Mutating a minibinder against UPF0102 protein EDC38_1458

The target, from Pseudomonadota: MTYNRPASAEAGKAAEQEAERYLTAQGLTVRDRNYRCKAGEIDLVMTDGNALVFVEVRLRRHNGFASAAETVDFRKQQKLIRAAQHYLQRTGLTDRVACRFDVVAFDPRRAAGAPITWLKDAFSAI

The starting binder: QKIDIPEYNPDDDEDVRLFKLIYNIVLEYLADGDESEDEIAKLLKESKDSFKELLKRIKKKDLEVLKDFYKYYKELYEEYKKKQ

Computed backbone of the complex, before any changes:
């Protein structure tokens, strides 16, 4: 065996579980996990009061400041938007619920205090 | 070279979960190979400090296993430093 590490899915799965735990502690409720469709994938679908929240979980690679746009490139944003639209159509929620896109990022460089950053409304559909 | 990673368990104490998560993230970065040598050196150094702080708070039962992973991590950092 040339390389005995779990696939990138292992780190991503752990990060998604930690993001869900974190957001649940903040009062959000999980609705769906790992939604996949032809247009893309959504790591977490959650509710925050009356809003439906589409969550992208990221493993931060670079130290320093970053806006939501610098954290999630435009092509990735478009895939998430299309997947969210597919989700809304499949669930019958199109135009019936307030939606937003959040990012939860994990930074391995942080001291043991705050390795997680939650960016509410990290980007818009347009 | 074989690289073992600790298995993430959502039932672990928070500091143990964070140790395992951060460890997995760092190894994923190294396997990906997209970062410059300088950025990797900074990542390894800063993450090493984070692991050291987490180990101070982790209960003895979990500590022995995680110290082994930390020892390997320090060896990895030293090997990377030699490449500079």
């Amino acid at each position: 065996m040339t390389y005995n590490r779990p696939a990138s899915a292992e780190a991503g799965k752990a990060a998604e579980q930690e993001a869900e735990r974190y957001l649940t502690a903040q009062g959000l409720t999980v609705r769906d996990r790992n939604y996949r469709c032809k247009a893309g994938e959504i790591d977490l679908v959650m509710t925050d009061g009356n809003a439906l929240v589409f969550v992208e979980v990221r493993l931060r690679r670079h130290n320093g400041f970053a806006s939501a746009a610098e954290t999630v490139d435009f092509r990735k944003q478009q895939k998430l938007i299309r997947a969210a639209q597919h989700y809304l159509q499949r669930t019958g929620l199109t135009d019936r619920v307030a939606c937003r896109f959040d990012v939860v990022a994990f930074d391995p460089r942080r001291a043991a205090g705050a390795p997680i950053t939650w960016l509410k409304d990290a980007f818009s559909a347009i | 070279q074989k690289i073992d990673i600790p298995e993430y368990n959502p039932d672990d104490d928070e500091d143990v979960r964070l140790f395992k998560l951060i460890y997995n993230i760092v190894l994923e970065y190294l396997a990906d190979g997209d970062e410059s040598e300088d950025e990797i050196a900074k990542l390894l150094k800063e993450s090493k400090d984070s692991f050291k702080e987490l180990l101070k708070r982790i209960k003895k039962k979990d500590l022995e296993v995680l110290k082994d992973f930390y020892k390997y991590y320090k060896e990895l950092y030293e090997e990377y430093k030699k490449k500079q």

The binder's opening loop and first helix lie along a target helix bearing Ala14, Glu18 and Arg21, and reach target Tyr3, Leu59, Arg61 and Phe106. Its second helix follows the target loop from Pro108 to Ala112. All structures and all gains, losses and ties here are computational estimates, not measurements. Each round mutates the incumbent, the best binder so far, and is judged against it.

1. What does Asn24Leu do in the first helix, where the asparagine only grazes target Ala11? Predicted binding is greatly improved, and the mutation is carried forward. Leucine packs on target Glu10 and Ala11, while binder Ile5 and Tyr8 gain contacts nearby. Covering this patch with a nonpolar side chain probably outweighs three hydrogen bonds lost elsewhere.

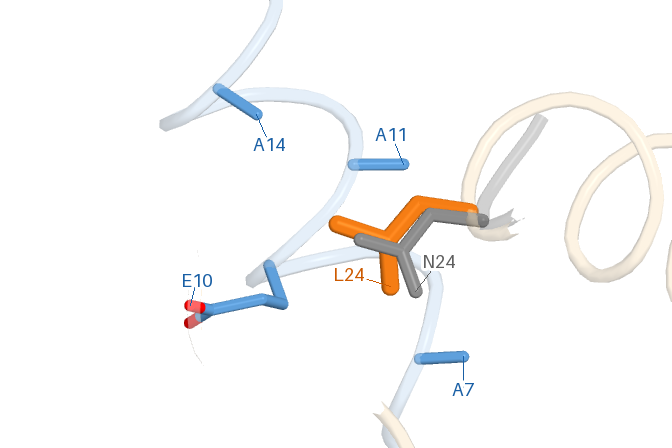
Asn24Leu beside target Ala7, Glu10, Ala11 and Ala14, with the old side chain gray, the new one orange and target residues blue. Here and below, any dashes link polar atoms that lie close in one sampled model; the text counts only contacts that most of the models share.

2. Arg17 packs on target Glu18 and Arg21, forming a salt bridge with the former, while Glu75 has no steady contact. How does Arg17Lys/Glu75Asn fare? It is computed to be strongly unfavorable, with no reliable placement on the target. Lysine keeps the charge but may miss arginine's broad, flat contact, though either mutation could be responsible.

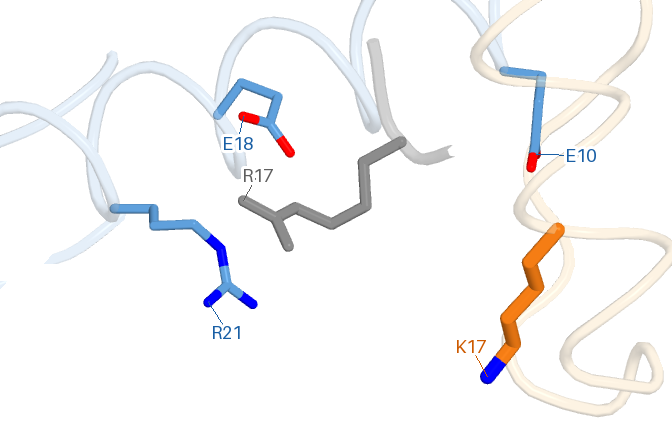
Arg17Lys, overlaid on the earlier pose, with target Glu10, Glu18 and Arg21.

3. Ser50, in the second helix, hydrogen-bonds to the backbone of target Pro108. What follows from Ser50Asn? Predicted binding is essentially unchanged, so the incumbent stays. Asparagine keeps that bond and adds one to the target's Arg110 backbone, perhaps gaining little over the water it displaces.

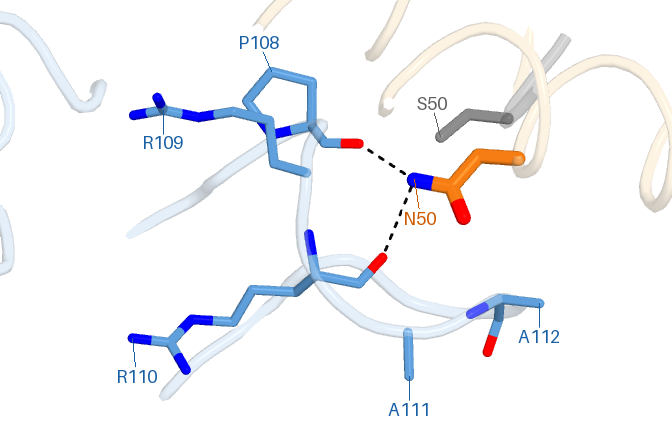
Ser50Asn with target Pro108 through Ala112.

4. What about Ile22Val/Ala31Pro, when Ile22 packs on target Pro108, and Ala31 packs on target Tyr3 and hydrogen-bonds through its backbone to Arg5? Predicted binding is sharply reduced, and no dependable pose emerges. Proline, lacking an amide hydrogen, may distort the end of the helix, but it is not tested alone.

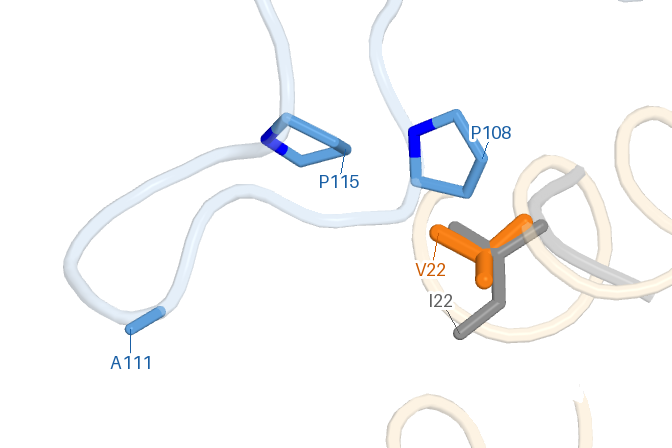
Ile22Val with target Pro108, Ala111 and Pro115.

5. Leu21 sits among target Ala14, Ala15, Glu18 and Phe106, and Lys42 has no steady partner. What is the effect of Leu21Glu/Lys42Arg? The pair is computed to be highly unfavorable, leaving the binding mode uncertain. The likelier cause is a carboxylate placed in a largely nonpolar pocket beside another acid.

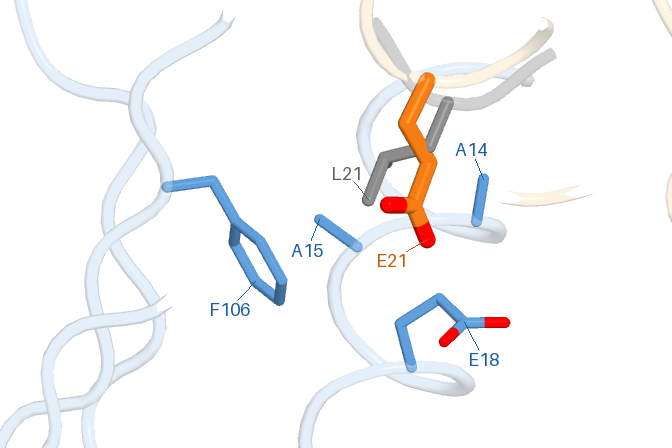
Leu21Glu, overlaid on the earlier pose, with target Ala14, Ala15, Glu18 and Phe106.

6. How does Arg17His/Ala31Phe/Glu35Trp compare, given that Arg17 pairs with target Glu18, Ala31 meets target Tyr3 and Arg5, and Glu35 lacks steady contacts? Predicted binding is much reduced, with no trustworthy pose. Mostly neutral histidine would weaken the salt bridge and phenylalanine might crowd Tyr3, but their effects cannot be separated.

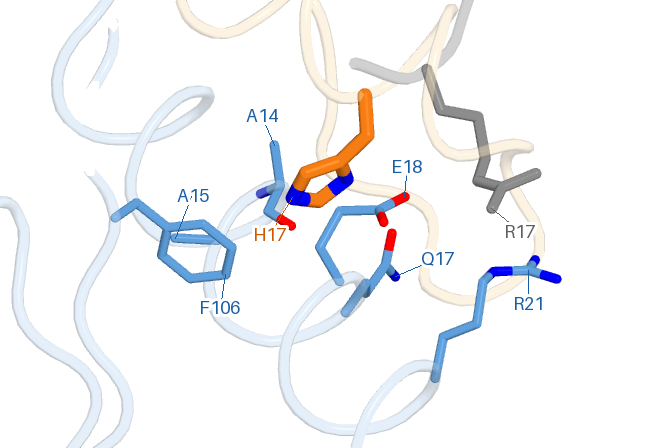
Arg17His, overlaid on the earlier pose, with target Ala14, Ala15, Gln17, Glu18, Arg21 and Phe106.

7. Glu7 brushes target Glu10, Leu24 packs on target Glu10 and Ala11, and Glu46 forms a salt bridge with target Arg109. What does Glu7Gln/Leu24Tyr/Glu46Arg bring? It is computed to be very unfavorable. The pose shifts, Gln7 still brushes Glu10, Tyr24 also reaches target Ala14, and Arg46 loses Arg109. Charge reversal and ring bulk may both contribute.

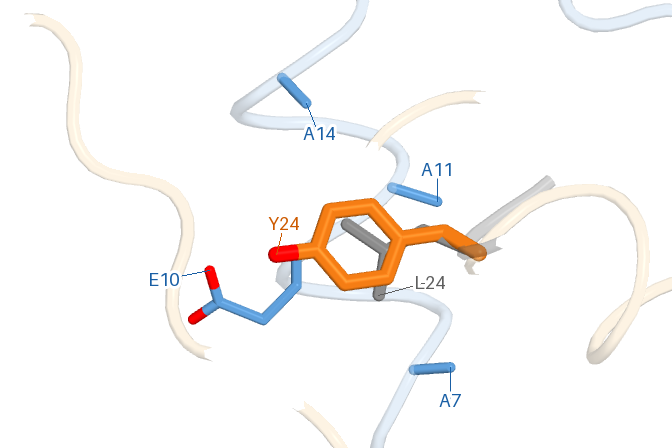
Leu24Tyr with target Ala7, Glu10, Ala11 and Ala14.

8. With Ile22 on target Pro108 and Leu24 on target Glu10 and Ala11, what does Ile22Leu/Leu24Phe do? Predicted binding is reduced. Leu22 adds target Pro115 and Phe24 keeps both partners, so the contacts leave the decline unexplained. A rigid ring may fit the patch less well.

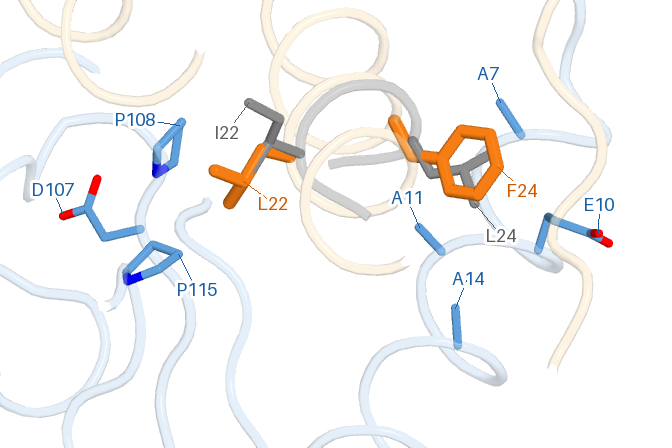
Ile22Leu/Leu24Phe with target Ala7, Glu10, Ala11, Ala14, Asp107, Pro108 and Pro115.

9. Leu30 packs on target Tyr3, and third-helix Leu76 grazes target Met1. Where does Leu30Glu/Leu76Tyr lead? Predicted binding is greatly reduced. Glu30 hardly reaches Tyr3, while Tyr76 packs on Met1 and binder Tyr72 leaves it. Glutamate may suit the aromatic neighbor poorly, or the pair may disturb the binder's own packing.

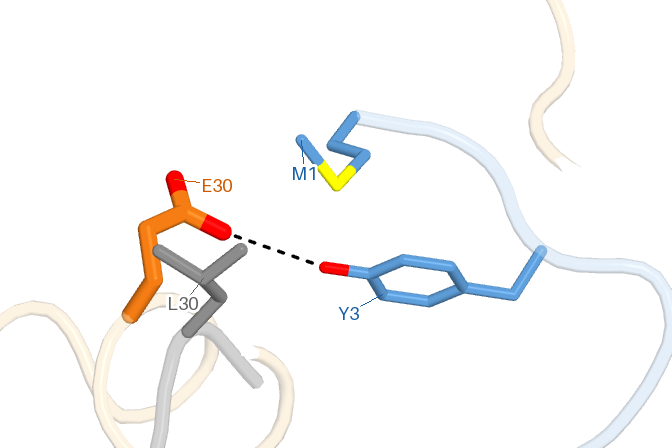
Leu30Glu with target Met1 and Tyr3.

10. What happens with Glu7Tyr/Leu27Ile/Glu53Gly, where Glu7 skims target Glu10, Leu27 packs on target Tyr3 and Ala7, and Glu53 on target Ala112? The set is computed to be strongly unfavorable and cannot be placed with confidence. Glycine may loosen the second helix and isoleucine may alter the first helix's fit.

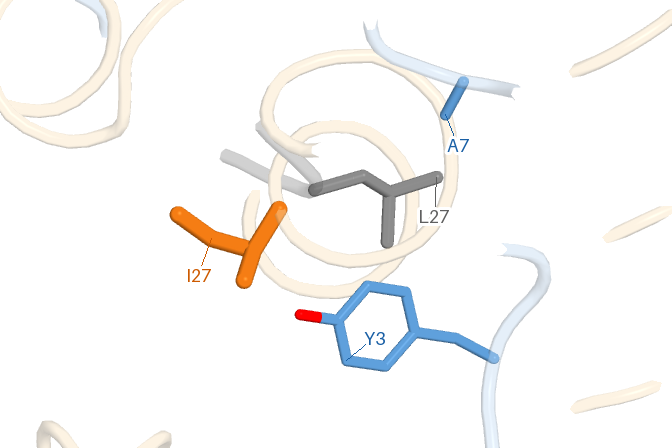
Leu27Ile, overlaid on the earlier pose, with target Tyr3 and Ala7.

11. Tyr8 packs on target Ala14, Gln17 and Glu18 and hydrogen-bonds to Glu10 and Glu18; the backbone of binder Pro10 bonds to target Arg21; Glu35 has no steady partner. How does Tyr8Gln/Pro10Asp/Glu35Trp perform? Predicted binding is sharply reduced, without a reliable pose. Losing both the ring and proline's stiffness plausibly unseats the loop.

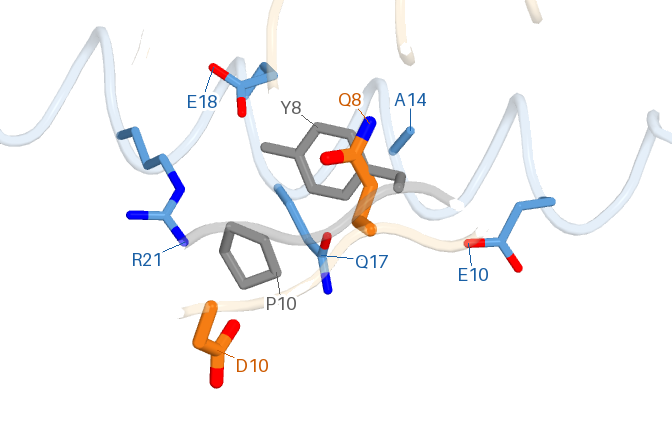
Tyr8Gln/Pro10Asp with target Glu10, Ala14, Gln17, Glu18 and Arg21.

12. Glu28 rests on target Ser8, and Ala31 meets target Tyr3 and Arg5. What comes of Glu28Arg/Ala31Ser? It is computed to be highly unfavorable, and the pose becomes uncertain. Arginine may be repelled by the target's nearby arginines, although serine could share the blame.

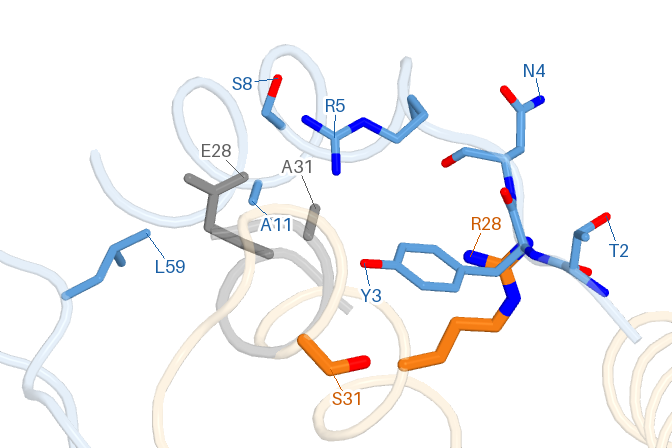
Glu28Arg/Ala31Ser, overlaid on the earlier pose, with target Thr2 through Arg5, Ser8, Ala11 and Leu59.

13. What does Leu24Ile do to a residue packed on target Glu10 and Ala11? Predicted binding is much reduced. Isoleucine keeps only Ala11, and the contacts that binder Ile5 and Tyr8 gained in round 1 vanish. Since the two side chains are isomers, shape appears to matter beyond hydrophobicity.

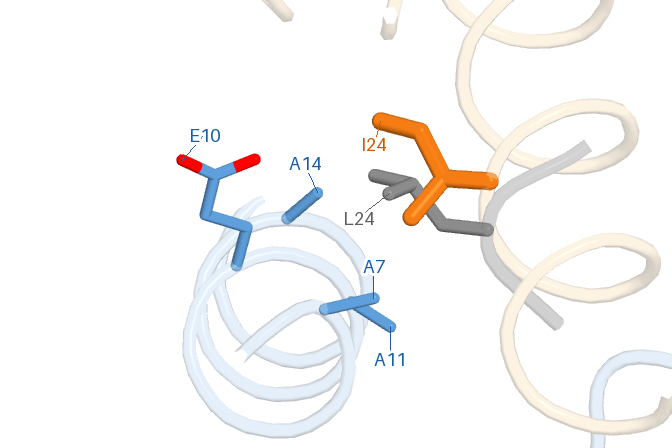
Leu24Ile with target Ala7, Glu10, Ala11 and Ala14.

14. Binder Pro6, in the opening loop, just brushes target Glu10. How does Pro6Thr turn out? It is computed to be very unfavorable. Threonine makes the same faint contact, but binder Ile5 leaves target Ala7, and packing on target Met1 and Tyr3 thins. Proline probably helps by holding the loop's shape.

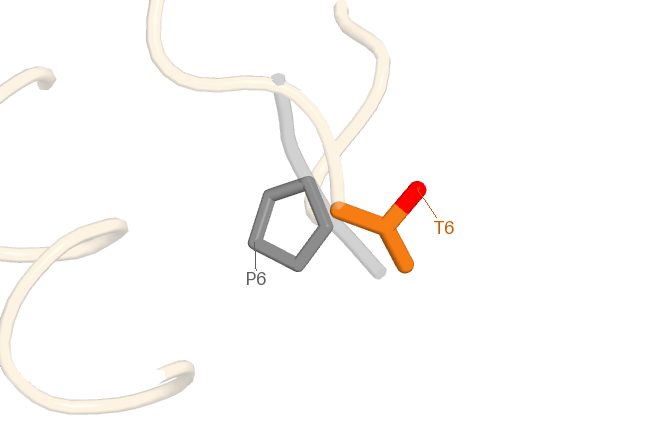
Pro6Thr, with no target residue near enough to draw.

15. Leu24 covers target Glu10 and Ala11, Glu35 has no steady contact, and Glu46 pairs with target Arg109. What results from Leu24Val/Glu35Arg/Glu46Asp? Predicted binding is greatly reduced. Val24 trades Glu10 for target Ala7, Arg35 grazes target Arg61, and Asp46 keeps the salt bridge, though binder Lys42 nears Arg109. Valine may share isoleucine's poor fit, with like charges adding a cost.

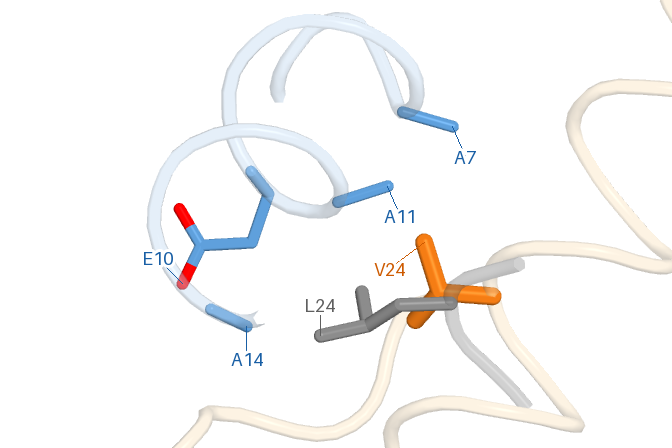
Leu24Val with target Ala7, Glu10, Ala11 and Ala14.

16. What about Glu28Asp/Glu37Asp, when Glu28 rests on target Ser8 and Glu37 has no steady partner? The pair is computed to be favorable and joins the incumbent. Asp28 keeps the packing and adds a hydrogen bond to Ser8, while Asp37 stays clear of the target. The shorter acid may align better with the hydroxyl, though neither mutation is isolated.

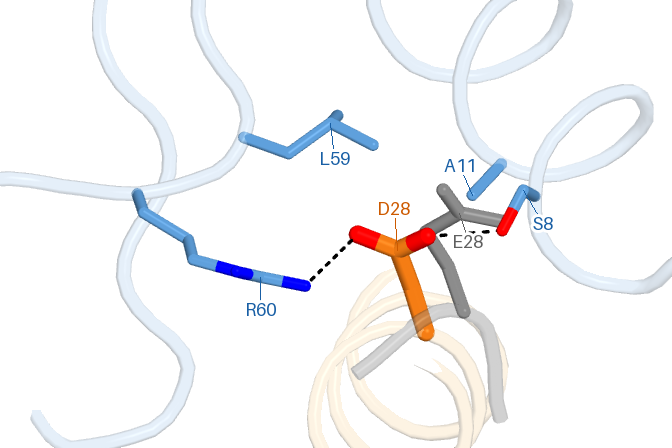
Glu28Asp with target Ser8, Ala11, Leu59 and Arg60.

17. Ile22 now packs on target Pro108 and Pro115, while third-helix Leu63 and Tyr72 lack steady contacts. How does Ile22Ser/Leu63Lys/Tyr72Arg fare? Predicted binding is improved, and all three are carried forward. Ser22 touches only Pro108, and Lys63 and Arg72 make no steady contact. Binder Leu54 gains target Ala111 and Ala112, and Ser50 moves its hydrogen bond to target Arg109. A smaller residue 22 may let the second helix resettle, but the credit cannot be assigned.

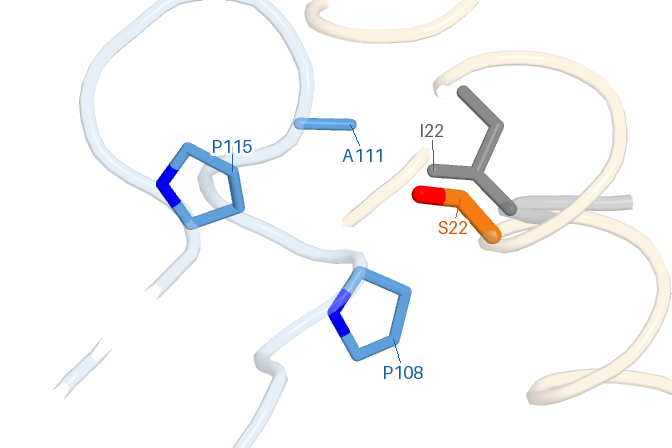
Ile22Ser with target Pro108, Ala111 and Pro115.

18. Ser50 bonds to the backbone of target Arg109 and packs on Ala111, while Tyr80 skims target Met1. What does Ser50Lys/Tyr80Val do? Predicted binding is sharply reduced. Lys50 bonds to the target's Pro108 and Arg110 backbone and packs on Ala111 and Ala112, but binder Ser22 and Val26 lose Pro108, and Val80 leaves the target. Lysine may crowd this arginine-bearing loop, or valine may weaken the fold.

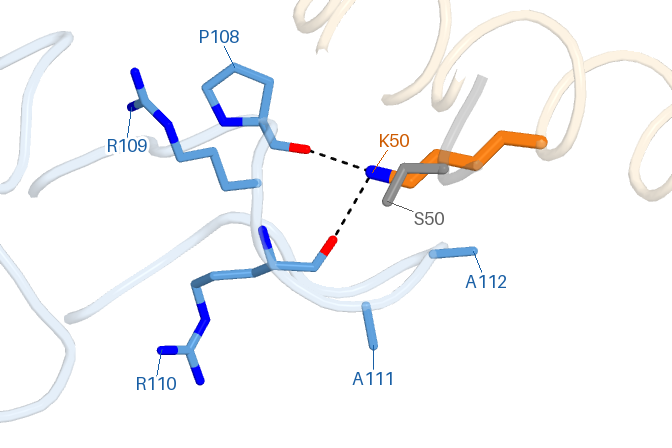
Ser50Lys with target Pro108 through Ala112.

19. Binder Pro6 and Glu35 graze target Glu10 and Arg61 respectively, and Leu24 packs on target Glu10 and Ala11. What is the effect of Pro6Lys/Leu24Phe/Glu35Asp? It is computed to be strongly unfavorable. Lys6 loses contact, Phe24 keeps only Ala11, and Asp35 brushes target His62. Binder Ile3 and Ile5 lose packing, suggesting a loosened loop as in round 14.

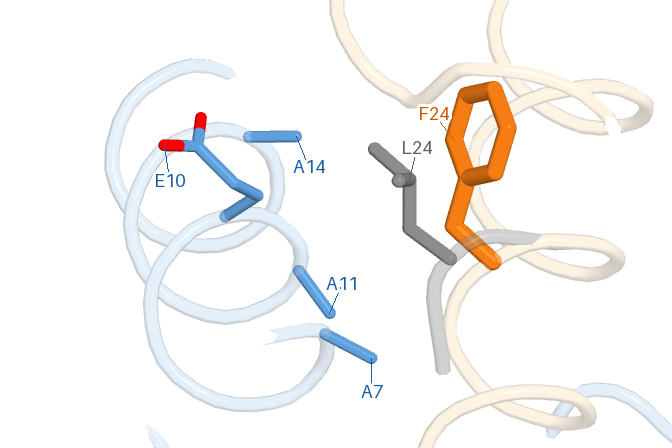
Leu24Phe with target Ala7, Glu10, Ala11 and Ala14.

The best design is the incumbent from round 17, with Ile22Ser/Asn24Leu/Glu28Asp/Glu37Asp/Leu63Lys/Tyr72Arg. Its predicted binding is greatly improved over the start, and its modelled interface is confident.

Its sequence: QKIDIPEYNPDDDEDVRLFKLSYLIVLDYLADGDESDDEIAKLLKESKDSFKELLKRIKKKDKEVLKDFYKRYKELYEEYKKKQ

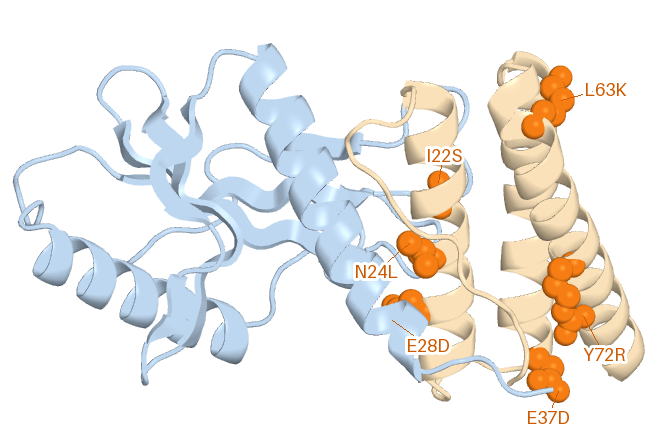
The final complex, target pale blue and binder pale orange, with side chains that differ from the start as orange spheres.

Against this target, the predictions most clearly favor leucine at binder position 24, over target Glu10 and Ala11, and proline at binder position 6. On evidence from combined mutations, they favor keeping nonpolar Leu21 against target Phe106, aromatic Tyr8 and basic Arg17 at target Glu18, and Leu27, Leu30 and Ala31 around the target's Tyr3 and Ala7. Acids suit the target's arginines: in the final model Asp28 and Asp32 pair with Arg61, and Glu46 with Arg109. Along the target's Pro108 loop, serine serves at binder position 22 and a small polar residue at 50.

The predictions argue against isoleucine at binder position 24 and, less directly, against valine or rings there, charge at 21, proline or glycine in the contacting helices, and positive residues facing the target's arginines.